User: The target is the crossover junction endodeoxyribonuclease RuvC: MRILGIDPGLARVGYGLIDTGPPQSLVDCGMIQTAAGQPEGDRLVEIARDLRWIVRRWRPQLASVEKFFFYRSSTTISVVQARGVVMMTLARLRVPVVEFPPMQIKLALTGSGHADKQEVLEAVMRELALELPPRPDDAADALAVALTGWFQR

The starting binder is a nanobody, numbered sequentially along its chain: QVQLQESGGGLVQPGGSLRLSCAASGSTSSIVFTGWYRQDPGKGRELVALISSGGKTAYAGSVKGRFTISRDNAKNTVYLEMSSLKPEDTAVYYCNAETDVVVVFFEEFWGQGTQVTVSS

This is the structural model for those sequences.
Amino acid sequence: MRILGIDPGLARVGYGLIDTGPPQSLVDCGMIQTAAGQPEGDRLVEIARDLRWIVRRWRPQLASVEKFFFYRSSTTISVVQARGVVMMTLARLRVPVVEFPPMQIKLALTGSGHADKQEVLEAVMRELALELPPRPDDAADALAVALTGWFQR
Amino acid sequence: QVQLQESGGGLVQPGGSLRLSCAASGSTSSIVFTGWYRQDPGKGRELVALISSGGKTAYAGSVKGRFTISRDNAKNTVYLEMSSLKPEDTAVYYCNAETDVVVVFFEEFWGQGTQVTVSS
Repeated sequence: MRILGIDPGLARVGYGLIDTGPPQSLVDCGMIQTAAGQPEGDRLVEIARDLRWIVRRWRPQLASVEKFFFYRSSTTISVVQARGVVMMTLARLRVPVVEFPPMQIKLALTGSGHADKQEVLEAVMRELALELPPRPDDAADALAVALTGWFQR
Repeated sequence: QVQLQESGGGLVQPGGSLRLSCAASGSTSSIVFTGWYRQDPGKGRELVALISSGGKTAYAGSVKGRFTISRDNAKNTVYLEMSSLKPEDTAVYYCNAETDVVVVFFEEFWGQGTQVTVSS
């Protein structure tokens, strides 16, 4: 089974694709990036279009998306908007979605819901037998989300 | 509405070459993706190659290095150049186009298919 992991954001949407195991393996990872100088609506359209490309290219059977945990920050609204577009796009493509809060992702990968980013990264590398850390960091986060979709299935 | 017409299929020897064409008509300026898919009897359609309106391309692992997708915007035509053909490339090849519709909606359009047969 192929799982697409998503780490939503307006400027950067991390994505990670795995084939389930055992052993599970890396298929592809990266990020969708939008320019801060463009109108917000155009950035959201670009996210939808690029996500469609990824889904058409790789044909995942399941999407695993980080469940938003509400924060009081200047970036909260833009993250929620981007997440909404991701969810709508996956629904239009008929890709089933599972969602996990950040603490559940950390717990599934490391055994601790309070693990730091380095601990999560090391667990991702171990689970996928990677010699080099995935680049960019957003891709590694999205792979953690994808692996959680496998482990909590 | 978009109409797609495939051409260029046929019978070819192993190691041979073919060029498939997908001519688009209708509301072609709204097309954002064009792709070639292939289908064996009793199986689902599998992606062969994909091209975006911006020129980004992707290929299935089984055809990478042997097939090339390209677009001629003046003719509203997408090509699949197939080389080093193998018996396992035998399939019906379909052209697919995706358009953006208002908001986040999209539509797909399919051609009727063209047969490619690779046999000695």

All structures and binding outcomes here are model predictions, with no assay behind them.

What happens with arginine in place of the binder's Phe33 and tryptophan in place of Ala58?

Advisor: This variant is far less likely to bind, by the model, and has no reliable pose. Phe33 in CDR1 lay against target Arg49, Arg52 and Trp53, where another positive charge may be repelled. Tryptophan may also crowd CDR2.

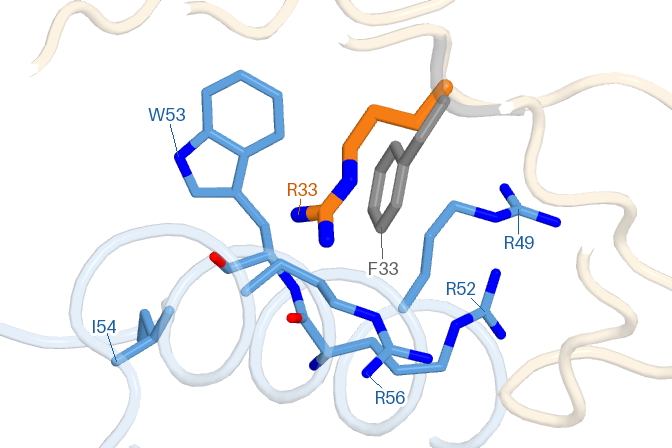
Arginine replacing Phe33, overlaid on the earlier pose near target Arg49, Arg52 and Trp53, with the old side chain gray, the new orange and the target blue. The close-ups each come from a single predicted structure, whose polar contacts are dashed; the description keeps to bonds found in a majority of the models.

User: And aspartate in place of Tyr59, leucine in place of Glu98 and valine in place of Phe105?

Advisor: Predicted binding is greatly reduced, leaving the pose uncertain. Leucine cannot form the salt bridges that CDR3's Glu98 made with target Arg52 and Arg56, a plausible cause. Tyr59's backbone bond to target Arg57 and Phe105's packing on target Arg92 may suffer too.

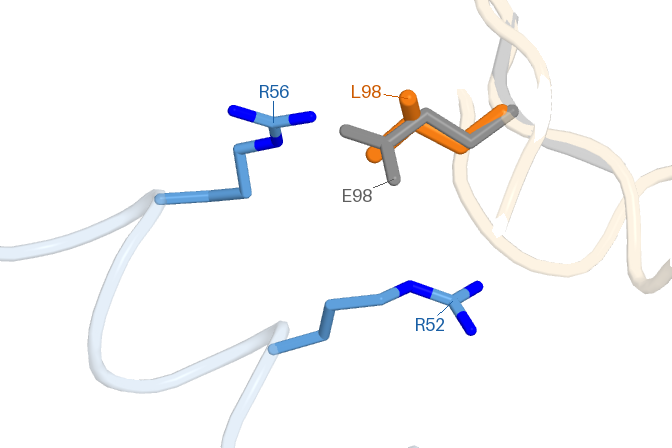
Leucine replacing Glu98, overlaid on the earlier pose beside target Arg52 and Arg56.

User: Tyrosine in place of Phe33, with proline in place of Val104?

Advisor: It ranks far lower, with no dependable pose. Tyrosine adds a hydroxyl to a ring already against the target, while proline may distort CDR3 where Val104 met target Met88.

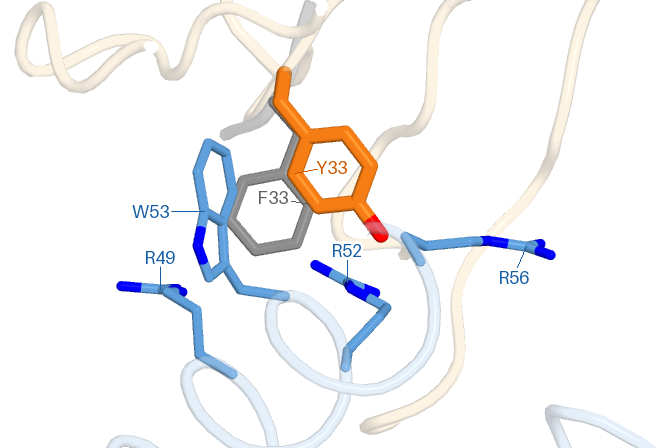
Tyrosine replacing Phe33, with target Arg49, Arg52, Trp53 and Arg56.

User: What about tryptophan in place of Lys56 and glutamate in place of Phe106?

Advisor: This is a much poorer predicted binder, which the model cannot place confidently. Lys56 rested on target Trp53, and Phe106 on target Arg52, Arg92 and Leu93. Glutamate might suit the arginines, but probably not the leucine.

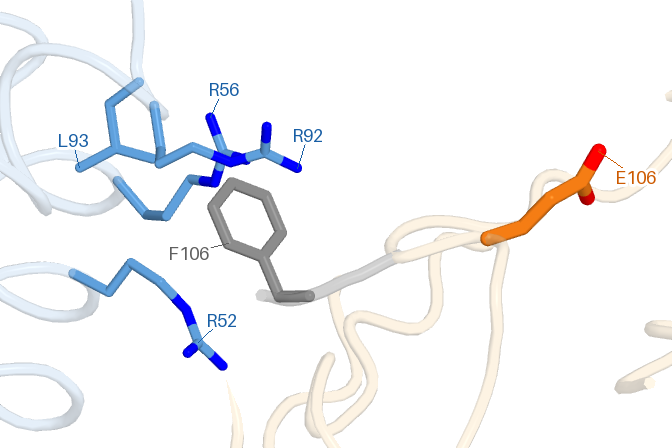
Glutamate replacing Phe106, overlaid on the earlier pose near target Arg52, Arg92 and Leu93.

User: Histidine in place of Phe33 and tyrosine in place of Phe106?

Advisor: The pair is predicted to impair binding severely. His33 still meets target Arg49 and Trp53 but loses Arg52, while Tyr106 keeps its neighbors. Such modest contact changes hardly explain the drop.

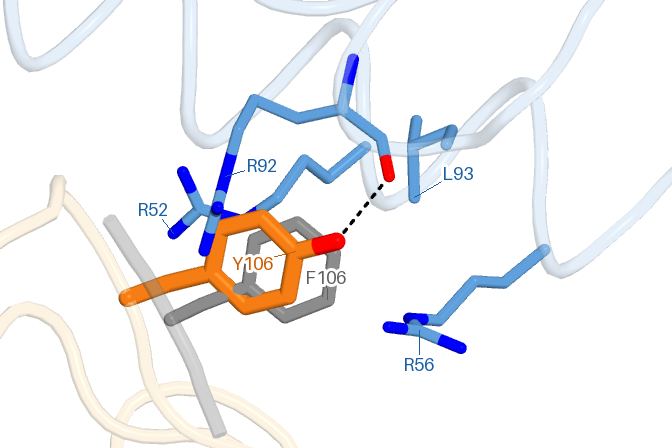
Tyrosine replacing Phe106, with target Arg52, Arg92 and Leu93.

User: Arginine in place of Lys56, isoleucine in place of Thr57 and aspartate in place of Glu98?

Advisor: Predicted binding is improved, and this becomes the reference. The binder's Arg56 stays on target Trp53 and adds a salt bridge to target Asp50. The shorter Asp98 retains both its bridges, and Ile57, like threonine, only grazes the target. Framework Tyr37 gains hydrogen bonds to target Arg59 and the backbone of target Arg56, although binder Val32 and Tyr59 each lose a contact. The added polar pairings may account for the gain.

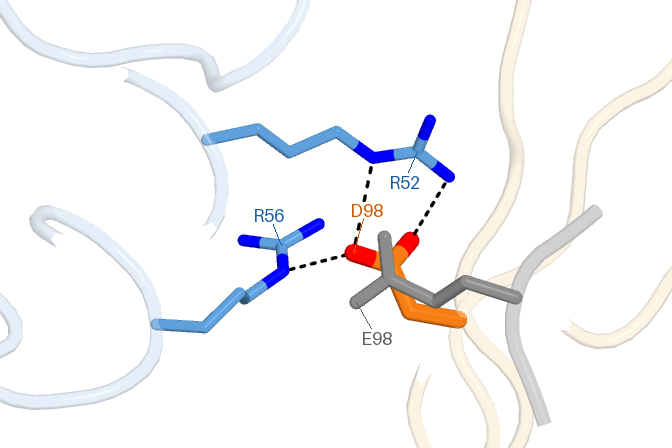
Aspartate replacing Glu98, with target Arg52 and Arg56.

User: Methionine in place of Leu50 and glycine in place of Asp98?

Advisor: That ranks far below the reference. Glycine gives up the bridges to target Arg52 and Arg56, probably a serious cost. Met50 lacks leucine's contact with target Arg57, and the binder's Tyr37 loses its hydrogen bonds.

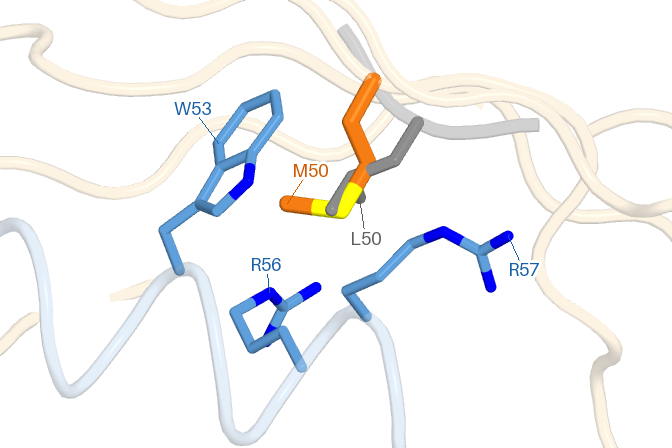
Methionine replacing Leu50, with target Trp53, Arg56 and Arg57.

User: Serine in place of Leu50, tyrosine in place of Ala58 and glutamine in place of Glu108?

Advisor: Binding becomes far less likely by the model, and no clear pose emerges. Serine offers less surface to target Trp53, tyrosine may crowd it, and neutral glutamine cannot reproduce Glu108's bridges to target Arg56 and Arg59.

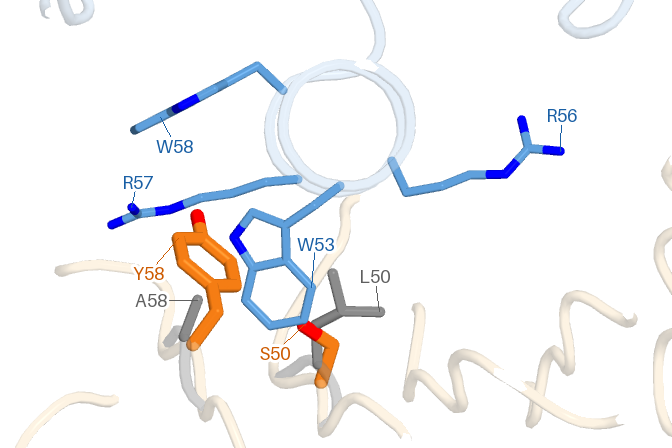
Tyrosine replacing Ala58 and serine replacing Leu50, overlaid on the earlier pose near target Trp53, Arg56 and Arg57.

User: Tyrosine in place of Phe33 and glutamate in place of Asp98?

Advisor: Predicted binding falls steeply. Tyr33 gains hydrogen bonding to the target backbone but stops packing on target Arg56, and Glu98 keeps both bridges. Since glutamate worked in the starting design, suspicion falls on tyrosine, though the contacts do not settle it.

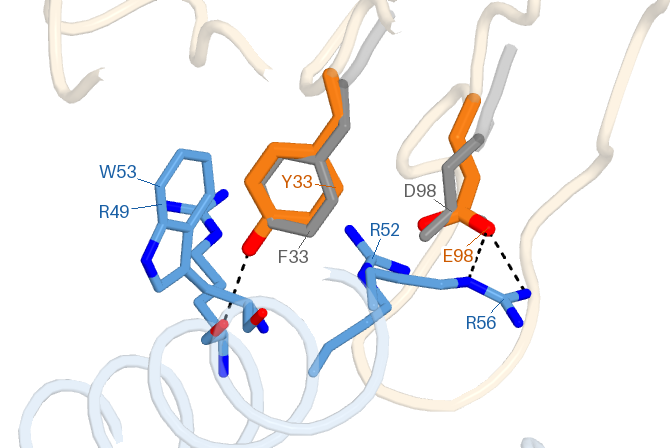
Tyrosine replacing Phe33 and glutamate replacing Asp98, with target Arg49, Arg52, Trp53 and Arg56.

User: Isoleucine in place of Asp98 and threonine in place of Phe106?

Advisor: The variant ranks much lower and lacks a trustworthy pose. Isoleucine presumably leaves target Arg52 and Arg56 without a charged partner, and threonine removes the ring beside target Leu93.

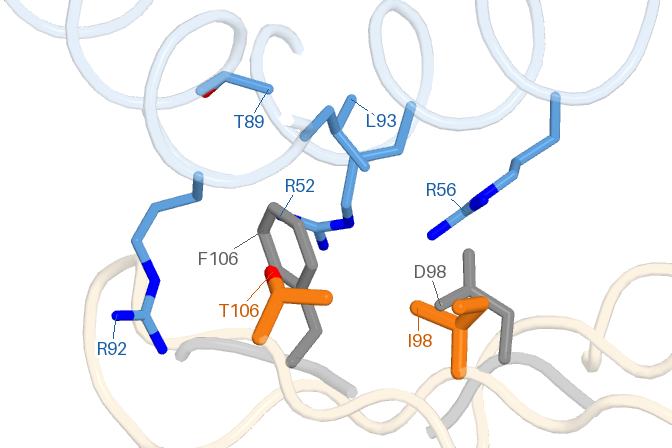
Threonine replacing Phe106 and isoleucine replacing Asp98, with target Arg52, Arg56, Arg92 and Leu93.

User: Lysine in place of Ile57 and leucine in place of Asp98?

Advisor: It is a far poorer predicted binder, with an unresolved pose. Ile57 scarcely met the target, so losing the acid at 98 is the likelier cause, although lysine adds positive charge near an arginine-rich surface.

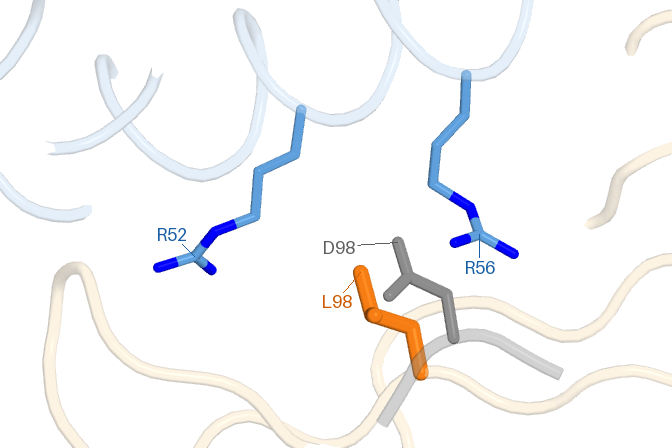
Leucine replacing Asp98, with target Arg52 and Arg56.

User: Serine in place of Ala58 and glycine in place of Phe106?

Advisor: This ranks higher and is the new reference. Ser58 stays against target Trp53 and hydrogen-bonds to target Arg57, as the backbone of binder Tyr59 now does again. Gly106 gives up nearly all the ring's packing, and binder Asp100 and Val104 each lose a contact. The bonds to Arg57 may outweigh those losses.

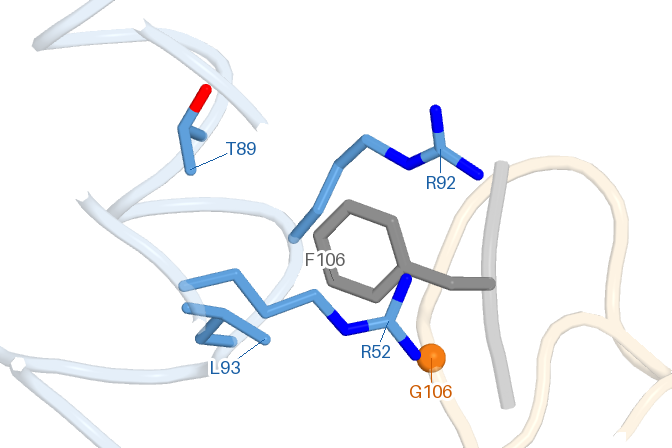
Glycine replacing Phe106, with target Arg52, Arg92 and Leu93.

User: Glutamine in place of Val32 and serine in place of Glu108?

Advisor: These are predicted to impair binding greatly. Ser108 loses the bridges to target Arg56 and Arg59, and binder Tyr37 lets go of the same residues. Gln32 shifts from target Arg52 to Arg49. New CDR3 contacts apparently fail to compensate.

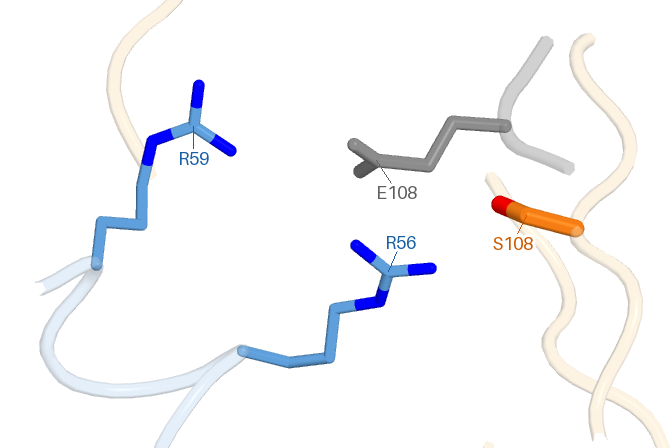
Serine replacing Glu108, with target Arg56 and Arg59.

User: Lysine in place of Ser52 and threonine in place of Asn96?

Advisor: The model finds binding far less likely and gives no firm pose. Ser52 sat against target Trp53, where lysine may be too long. Asn96 only brushed target Arg59, so contacts say little about its role.

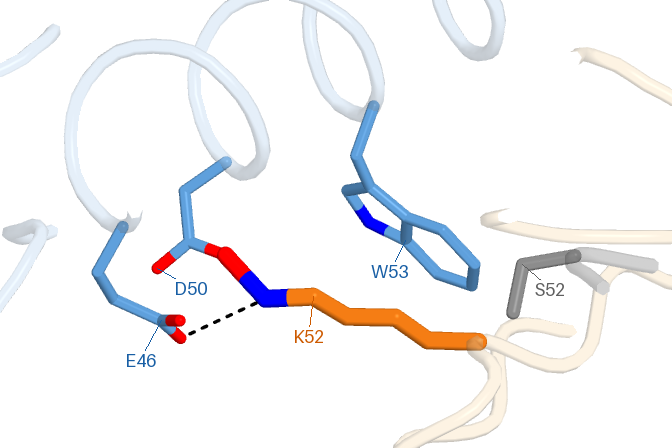
Lysine replacing Ser52, with target Glu46, Asp50 and Trp53.

User: Aspartate in place of Ser58 and phenylalanine in place of Gly106?

Advisor: Predicted binding improves, making this the reference. Asp58 forms a salt bridge with target Arg57. Phe106 again packs on target Arg52, Arg92 and Leu93, with a backbone bond to Arg92, and binder Glu107 pairs with target Arg94. This design differs from the previous reference's parent only by aspartate for Ala58, so that substitution is itself a predicted gain.

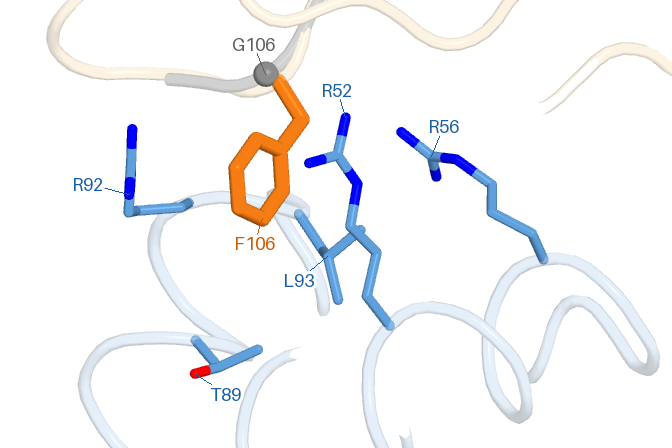
Phenylalanine replacing Gly106, with target Arg52, Arg92 and Leu93.

User: Lysine in place of Arg56, alanine in place of Asp58 and leucine in place of Phe105?

Advisor: The variant ranks lower. Lys56 loses the bridge to target Asp50, and Ala58 the one to target Arg57. Leu105 preserves the packing on target Arg92 and Arg94, so the missing charge pairs are the likelier explanation.

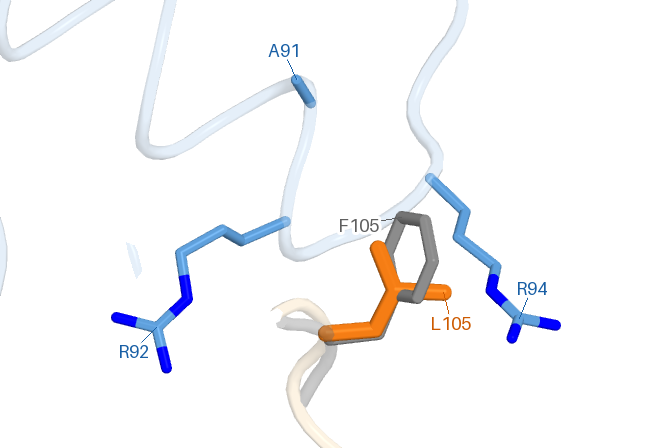
Leucine replacing Phe105, with target Ala91, Arg92 and Arg94.

User: Methionine in place of Arg56 and valine in place of Asn96?

Advisor: Predicted binding is sharply reduced. Met56 still lies on target Trp53 but cannot pair with target Asp50, and binder Leu50 and Tyr59 each lose a contact. Val96 remains peripheral, though it could affect the nanobody's own structure.

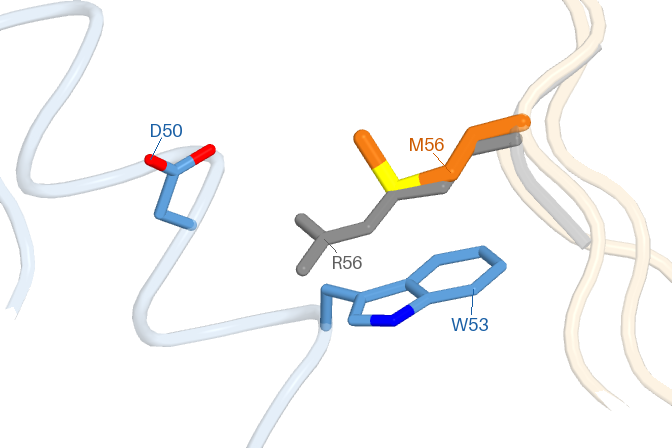
Methionine replacing the binder's Arg56, with target Asp50 and Trp53.

User: Isoleucine in place of Val32, glutamate in place of Asp58 and proline in place of Tyr59?

Advisor: This is a much poorer predicted binder. Ile32 stays on target Arg52, and Glu58 keeps the bridge to target Arg57 while adding a hydrogen bond to target Trp53. Pro59 loses the backbone bond to Arg57; lacking an amide hydrogen and restricting the chain, proline is a plausible culprit.

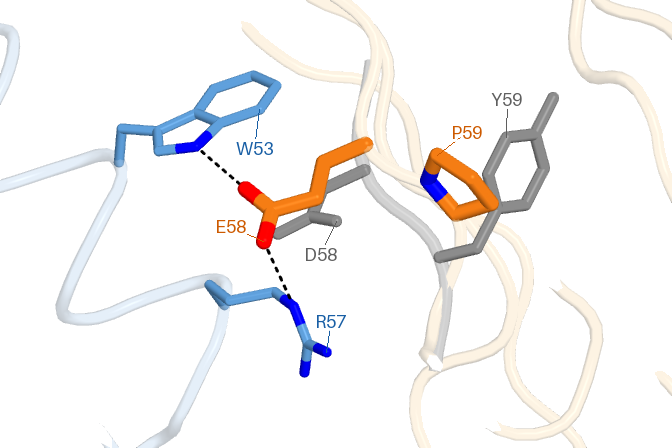
Glutamate replacing Asp58 and proline replacing Tyr59, with target Trp53 and Arg57.

User: Which design is best overall, and what does this target want?

Advisor: The best carries Arg56, Ile57, Asp58 and Asp98, and ranks far above the start with a confidently predicted interface: QVQLQESGGGLVQPGGSLRLSCAASGSTSSIVFTGWYRQDPGKGRELVALISSGGRIDYAGSVKGRFTISRDNAKNTVYLEMSSLKPEDTAVYYCNADTDVVVVFFEEFWGQGTQVTVSS

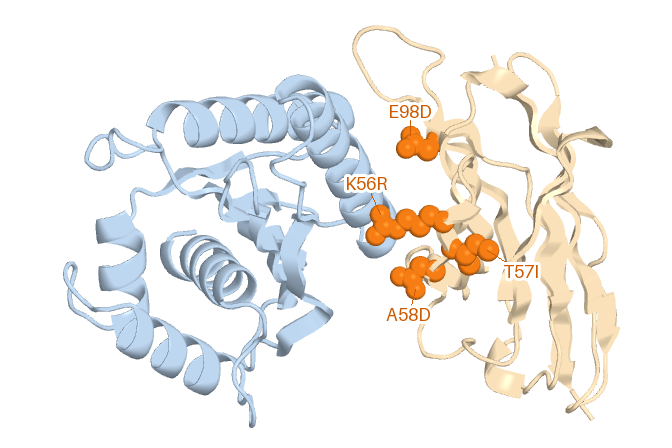
The final complex, with the target pale blue, the binder pale orange and side chains that differ from the start as orange spheres.

The predictions favor acids facing this largely helical, arginine-rich surface: binder Asp58 for target Arg57, Asp98 for target Arg52 and Arg56, and Glu108 for target Arg56 and Arg59. The binder's Arg56 supplies the opposite charge for target Asp50.

Around target Trp53, they favor binder Phe33, Leu50 and a small residue at 52, with Tyr37 and the Tyr59 backbone hydrogen-bonding nearby. Binder Phe105 and Phe106 cover the region around target Arg92, although one improved variant managed with glycine at 106.

They disfavor neutral residues at binder positions 98 and 108, replacing Phe33, large rings at 58 and proline at 59 or 104. These substitutions always came with others, so each warning is an inference.